Scientist: The target is a PqqD family protein from Eubacteriales, possibly a single domain of it: MKYKIKEGFVVRTVAAQTVAVPVGKRTTELHGVITLNESGCILWKALEKGMDIEQLTALLVEQYEVEPDQAKKDVENFLESLREQKVLL

The starting design is an 89-residue minibinder: PNIRYLLALKIVLRRMGLPKEGIREALSKLRPVPDADEYEVAFESDGITKYALLFIDDDGNVFVIVVMNDDGPVRAEFNPVSDEEILSQ

Predicted starting complex, target first:
């Protein structure tokens, strides 16, 4: 199953903190910004194109040399957070 | 800076409860972000340094994203200011 971010976000960095900000129609559906750490930025950009859990996990494993099982947990936690914030298609 | 950015920042800082002198100082220190039609400023609130990033969407709404880092995780607050709110000033 592929996951994809809804349209209507801009990503900005301020004081070394990166956030995804809802704009346009997203402002009526969402009540805050999504803070993104370094790995979150990588996953967010990939999700703008659409990817499944295996692809997202591979991105983290390649970038961070972490165990695949841990990377998968991190991806699943990130996706669940995004789902709760209603930012996934 | 575009007057809309100044008015939007003023609105948000008043909502946060900053005293008039603090608001005036923040407005005077508002600076452009390189390579973007955006502005930023650092200001003091609740005994800590906070950072505001301001940008405008296609509909004329100004977004004031306030970022802070105290002893916990970095937090960001979403403060959209509609074109209508700005014009009512």
């Amino acid at each position: 199953m592929k996951y994809k971010i809804k349209e209507g976000f801009v990503v900005r960095t301020v004081a070394a903190q990166t956030v995804a900000v809802p704009v346009g129609k997203r402002t009526t559906e969402l009540h805050g910004v999504i803070t993104l750490n370094e790995s979150g930025c990588i996953l967010w950009k990939a999700l703008e194109k659409g990817m499944d859990i295996e692809q997202l996990t591979a991105l983290l494993v390649e970038q961070y040399e972490v165990e695949p099982d841990q990377a998968k947990k991190d991806v699943e936690n990130f996706l669940e957070s995004l789902r709760e914030q209603k930012v996934l298609l | 800076p575009n007057i809309r950015y100044l008015l939007a920042l003023k609105i948000v800082l008043r909502r946060m409860g900053l005293p008039k002198e603090g608001i005036r100082e923040a407005l005077s220190k508002l600076r452009p972000v390189p390579d973007a039609d955006e502005y930023e400023v650092a200001f003091e609130s609740d005994g800590i340094t906070k950072y505001a990033l301001l940008f405008i969407d296609d509909d004329g709404n100004v977004f004031v994203i306030v970022v802070m880092n105290d002893d916990g995780p970095v937090r960001a607050e979403f403060n959209p200011v509609s074109d209508e709110e700005i014009l009512s000033q």

What is the site like?

Colleague: The target offers strand residues V10, R12, T13, V14, Q17, V19, V21 and P22, helix residue T27, and loop residues A15, V23, L30, H31, G32, V33 and T35. All structures and binding outcomes here are computed predictions, not measurements. The starting binder has no reliable modelled placement.

Scientist: Round one is V74D, in a binder loop. What happens?

Colleague: Predicted affinity is essentially unchanged. With either valine or the charged aspartate, the binder's placement is too uncertain to interpret. The start remains the running best.

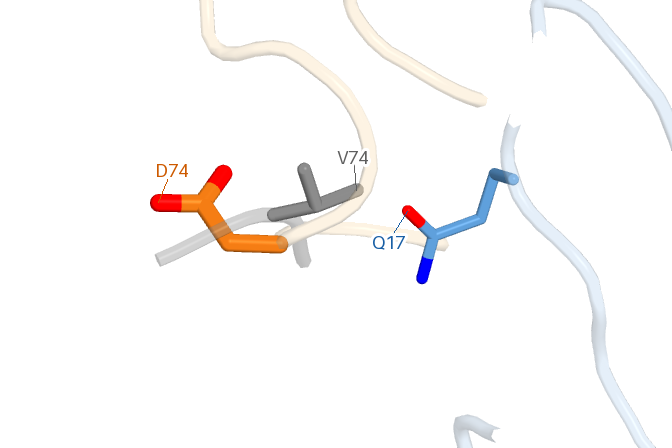
V74D near target Q17, with the old side chain gray, the new one orange and target residues blue. The close-ups each come from a single predicted structure, whose polar contacts are dashed; a bond that most other predictions lack is treated as absent in the text.

Scientist: And F78Y, in the binder's fourth strand?

Colleague: That is expected to help, and it becomes the running best. The binder now has a defined pose, with Y78 against target V21, P22, H31, G32 and V33 and hydrogen-bonded to the P22 backbone. Tyrosine adds only a hydroxyl, which plausibly anchors the ring there.

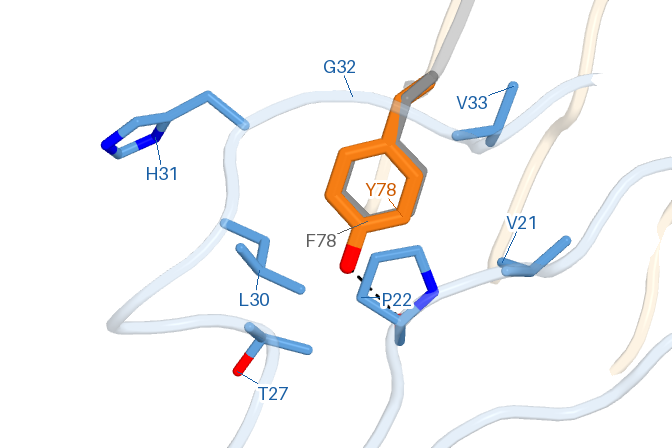
F78Y with target V21, P22, H31, G32 and V33.

Scientist: With Y78 in place, what about V67Q in the third strand?

Colleague: The modelled interaction gets weaker, so valine stays. It lies against target V14, whereas the glutamine variant cannot be placed reliably. A longer, polar side chain may suit that hydrophobic neighbour poorly.

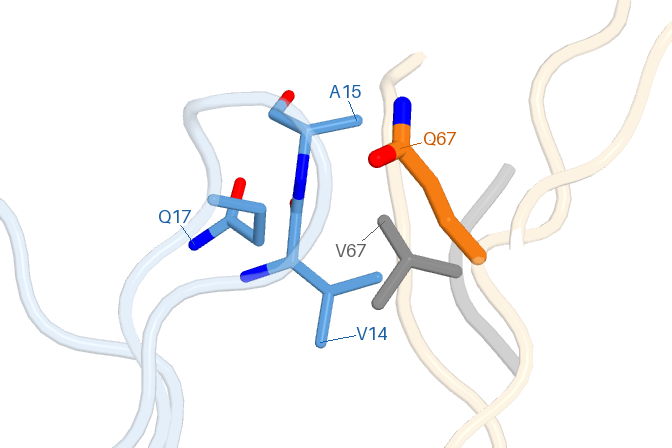
V67Q with target V14, A15 and Q17.

Scientist: Next come E38R, in a loop, and L53I, in the second strand.

Colleague: Predicted affinity holds about level, and neither is kept. In the running best, E38 forms a salt bridge with target R12, and L53 touches R12 and V14. The variant sits differently, with R38 against target V10 and I53 against V10 and V23. This other arrangement may compensate for the lost charge pair.

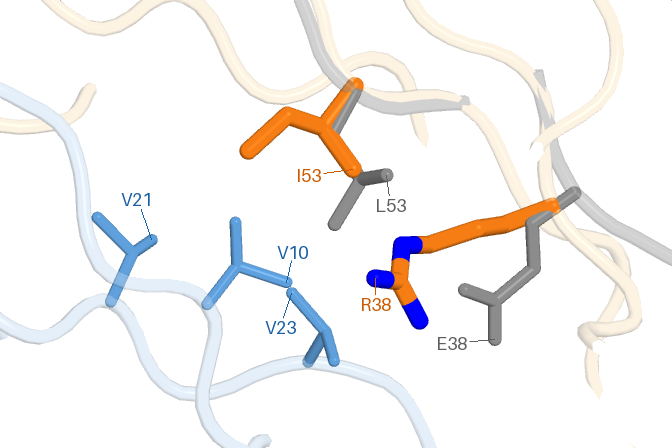
L53I and E38R with target V10, V21 and V23, the old binder laid onto the new pose.

Scientist: What does F55L do in the second strand?

Colleague: It is expected to hurt, and is dropped. F55 covers target V10, V21 and V23, but with leucine the pose becomes uncertain. The smaller side chain probably cannot span those valines as the ring does.

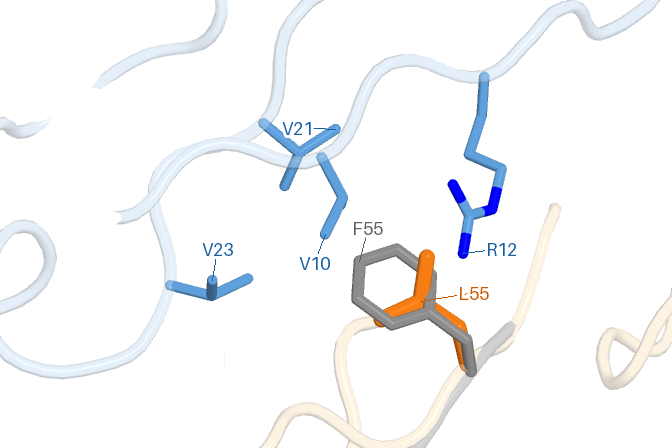
F55L with target V10, R12, V21 and V23, the variant laid onto the earlier pose.

Scientist: How about A76I, in the fourth strand?

Colleague: Predicted affinity rises sharply, giving a new running best. Alanine only grazes target V19 and V33, while isoleucine rests against both and reaches Q17. Elsewhere, binder F55 picks up target R12, and binder V67 picks up A15. The added hydrophobic bulk seems to fill a gap and improve the wider fit.

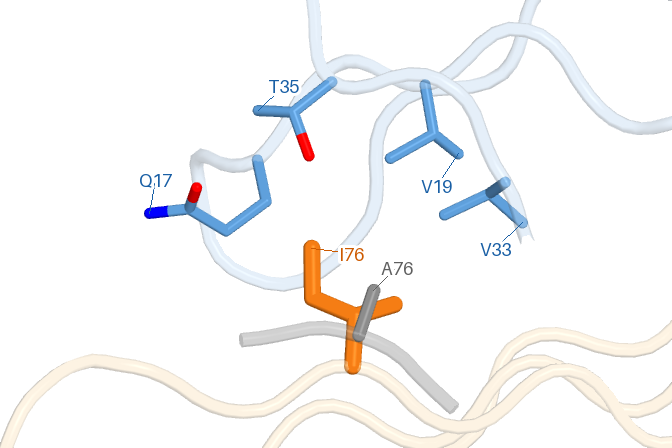
A76I with target Q17, V19, V33 and T35.

Scientist: Building on that, the next round pairs E38Q with Y78I.

Colleague: The modelled interaction gets much weaker, and both are discarded. Neutral Q38 still touches and hydrogen-bonds to target R12, but the salt bridge is gone. I78 keeps target V21, P22, G32 and V33, losing H31 and the backbone hydrogen bond. Binder V67 and I76 also lose target Q17. Either mutation could be responsible.

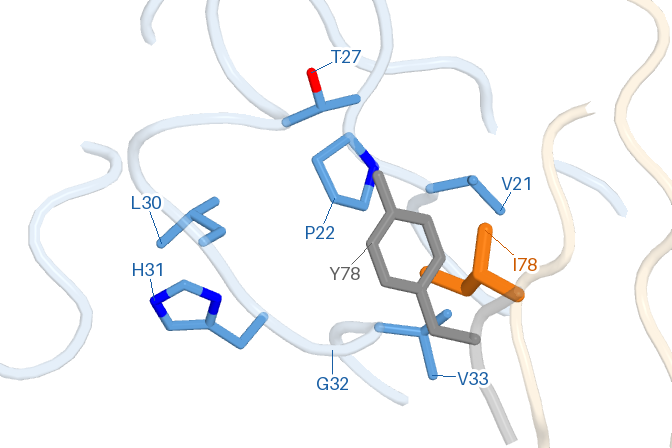
Y78I with target V21, P22, H31, G32 and V33.

Scientist: What about F63L, in the third strand?

Colleague: Predicted affinity falls steeply, so phenylalanine stays. Its ring lies against target V23 and T27, and the leucine variant has no dependable placement. Hydrophobicity alone appears insufficient here, perhaps because the ring's breadth matters.

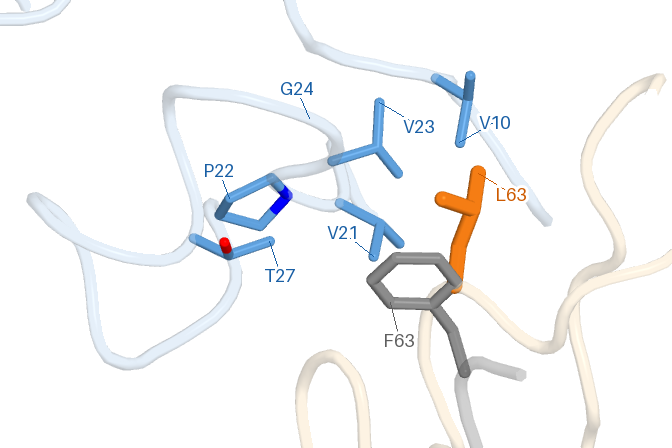
F63L with target V21, P22, V23 and T27, the variant laid onto the earlier pose.

Scientist: And F63E together with Y78F?

Colleague: The pair is expected to hurt badly and is not kept. The binder adopts another pose, where the charged E63 makes no lasting contact with the target. F78 touches only target T27 and H31, without the P22 hydrogen bond. Both positions lose much of their grip, so I can't divide the blame.

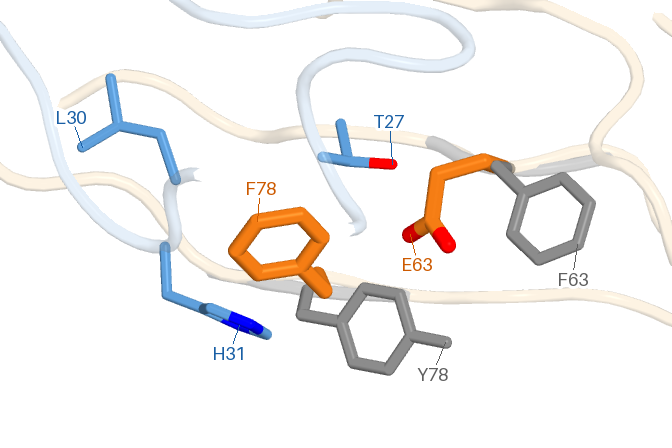
Y78F and F63E with target T27, L30 and H31, the old binder laid onto the new pose.

Scientist: What does Y78F do alone?

Colleague: The modelled interaction gets weaker, so tyrosine stays. Phenylalanine touches the same target residues but makes no hydrogen bond to the P22 backbone. That points to the hydroxyl contributing something beyond the ring's packing.

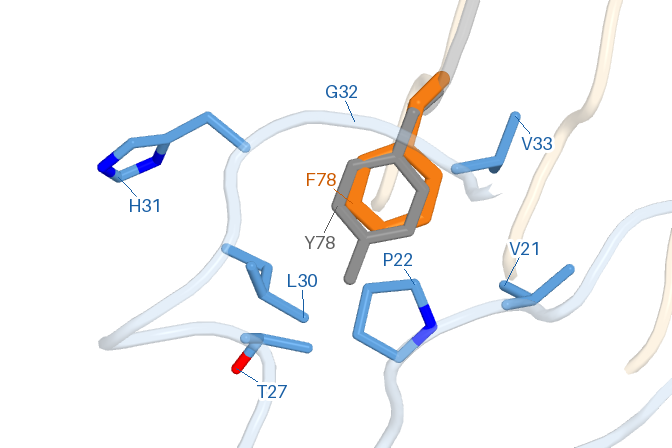
Y78F with target V21, P22, H31, G32 and V33.

Scientist: Next is E38K with L53I.

Colleague: Predicted affinity falls a long way, and the running best stands. The variant has no trustworthy pose. Lysine puts a positive charge where glutamate paired with target R12, and isoleucine reshapes the side chain touching R12 and V14. Repulsion is plausible but unproven, since the similar pair with arginine came out level on an earlier design, in another pose.

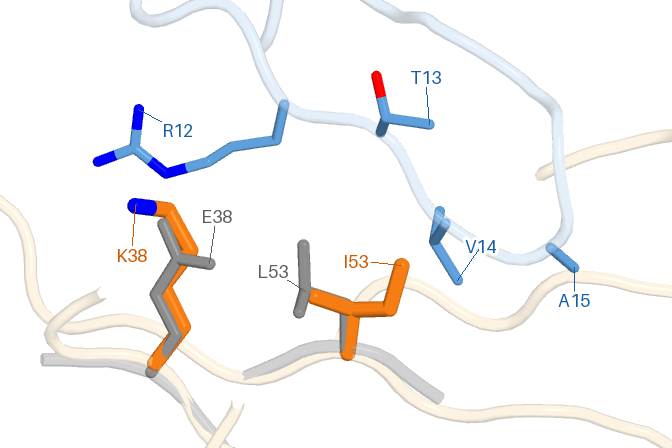
L53I and E38K with target R12, T13, V14 and A15, the variant laid onto the earlier pose.

Scientist: How do E38T and F63I fare?

Colleague: They are expected to hurt greatly, and both are dropped. T38 only brushes target V10 and R12, with no salt bridge, and I63 keeps V23 but loses T27. The pose shifts: the binder's own V33 meets target R12, and binder M68 meets Q17 and V19. Meanwhile, binder L53, I65 and V67 lose target R12, V21 and V14, respectively. The new contacts apparently do not repay the losses.

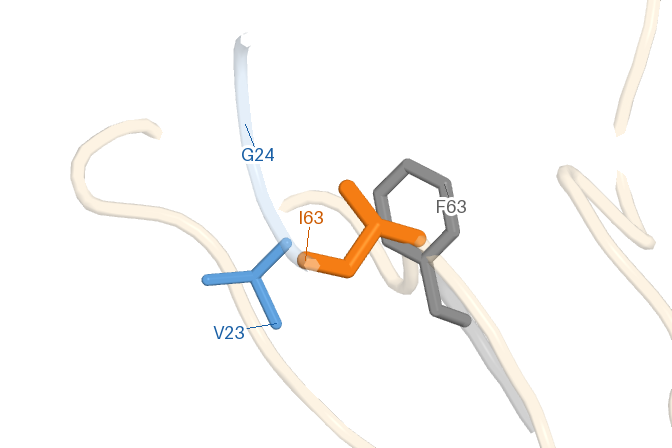
F63I with target V23 and G24, the old binder laid onto the new pose.

Scientist: What about A52W in the second strand, with V67M?

Colleague: The modelled interaction becomes far weaker, so neither carries forward. Binder A52 just skims target V14, and V67 fits against V14, A15 and Q17. With both enlarged, the placement is unclear. Crowding around V14 is possible, from either side chain.

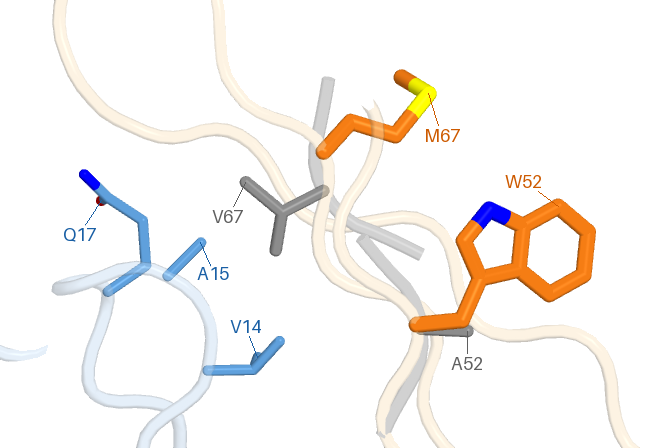
V67M and A52W with target V14, A15 and Q17, the variant laid onto the earlier pose.

Scientist: Then Y51I in the second strand, with M68F in the third?

Colleague: Predicted affinity rises, and both join the running best. Binder I51 touches target A15, as tyrosine did, and neither methionine nor phenylalanine at 68 engages the target consistently. Binder V67 even loses Q17. The contacts don't explain the gain, and neither mutation can be credited alone.

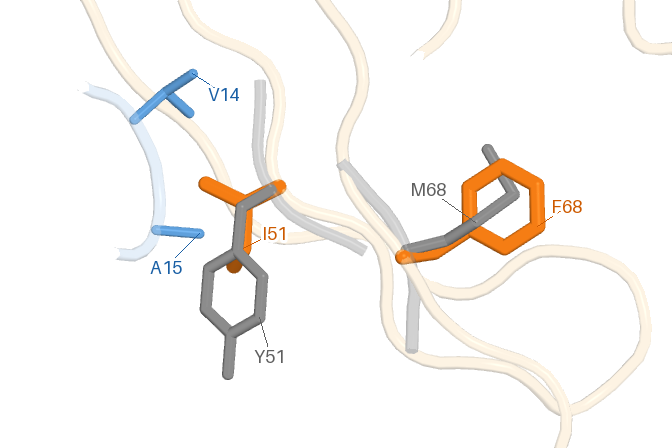
Y51I and M68F with target V14 and A15.

Scientist: On that design, what do V67I and Y78F do?

Colleague: Together they are expected to hurt severely, and are left out. The pose is no longer well defined. Isoleucine adds bulk where valine meets target V14 and A15, and phenylalanine lacks the hydroxyl for the P22 backbone. Y78F was already unfavorable alone, so the share due to V67I is unclear.

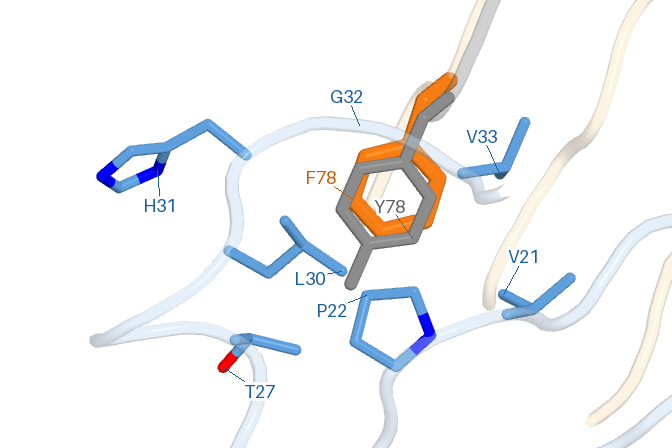
Y78F with target V21, P22, H31, G32 and V33.

Scientist: And F55V?

Colleague: Predicted affinity falls heavily, and F55 is retained. The ring reaches target V10, R12, V21 and V23, while the valine variant finds no convincing placement. As with leucine, a smaller side chain likely leaves that patch poorly covered.

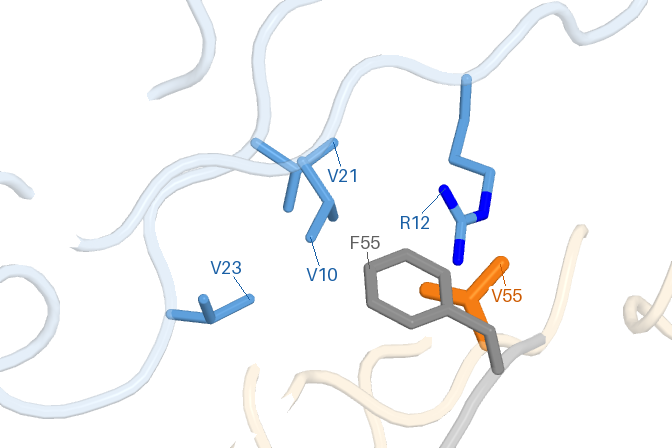
F55V with target V10, R12, V21 and V23, the variant laid onto the earlier pose.

Scientist: What comes of L53Y with Y78D?

Colleague: A much weaker modelled interaction, so neither is adopted. The binder cannot be placed with confidence. Tyrosine may be too large for leucine's spot beside target R12 and V14, and aspartate swaps the ring at 78 for a short, charged group in largely nonpolar surroundings. Their effects can't be separated.

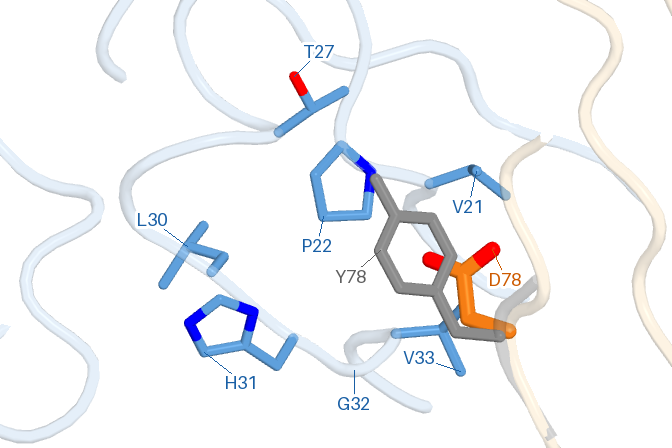
Y78D with target V21, P22, H31, G32 and V33, the variant laid onto the earlier pose.

Scientist: How about E40Q, in the first strand, with Y78F?

Colleague: Predicted affinity falls markedly, leaving the running best as it is. Binder E40 lightly touches target T13 and V14, and glutamine loses that contact. F78 keeps its neighbours but again lacks the P22 hydrogen bond. The drop exceeds that of Y78F alone, hinting that E40 matters, though that comparison was on an earlier design.

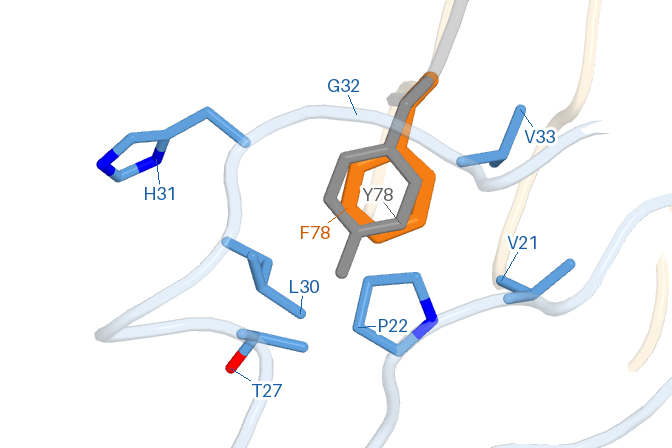
Y78F with target V21, P22, H31, G32 and V33.

Scientist: Which design is best overall?

Colleague: The one carrying F78Y, A76I, Y51I and M68F. Its modelled interface is confident, and its predicted affinity is far above the start's. Its sequence is: PNIRYLLALKIVLRRMGLPKEGIREALSKLRPVPDADEYEVAFESDGITKIALLFIDDDGNVFVIVVFNDDGPVRIEYNPVSDEEILSQ

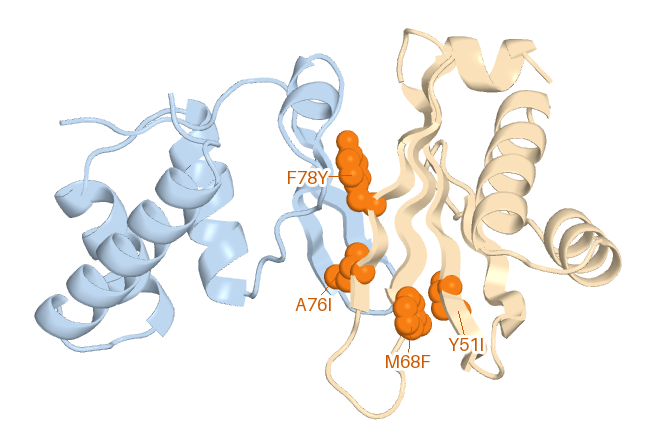
The whole final complex, target pale blue and binder pale orange, with side chains that differ from the start as orange spheres.

Scientist: So what does this target want from a binder?

Colleague: The predictions favor a mostly hydrophobic strand face with a few well-placed polar groups. The clearest preferences in the binder are tyrosine at 78, covering target V21, P22 and H31 to V33 while hydrogen-bonding to the P22 backbone, and isoleucine rather than alanine at 76, against Q17, V19 and V33. They also favor phenylalanine at 55, over target V10, R12, V21 and V23, and at 63, against V23 and T27.

Around these, binder I51, L53, I65, V67 and V74 add aliphatic contacts with target R12, V14, A15, Q17 and V21. Binder E38 pairs with target R12 and looks worth keeping, although it is never changed alone. I51 and F68 are supported only as a pair.

The predictions argue against shrinking the rings at 55 and 63, removing the hydroxyl at 78, or putting glutamine at 67. Extra bulk near target V14 and acidic residues at 63 or 78 also look unfavorable, though that evidence comes only from paired mutations.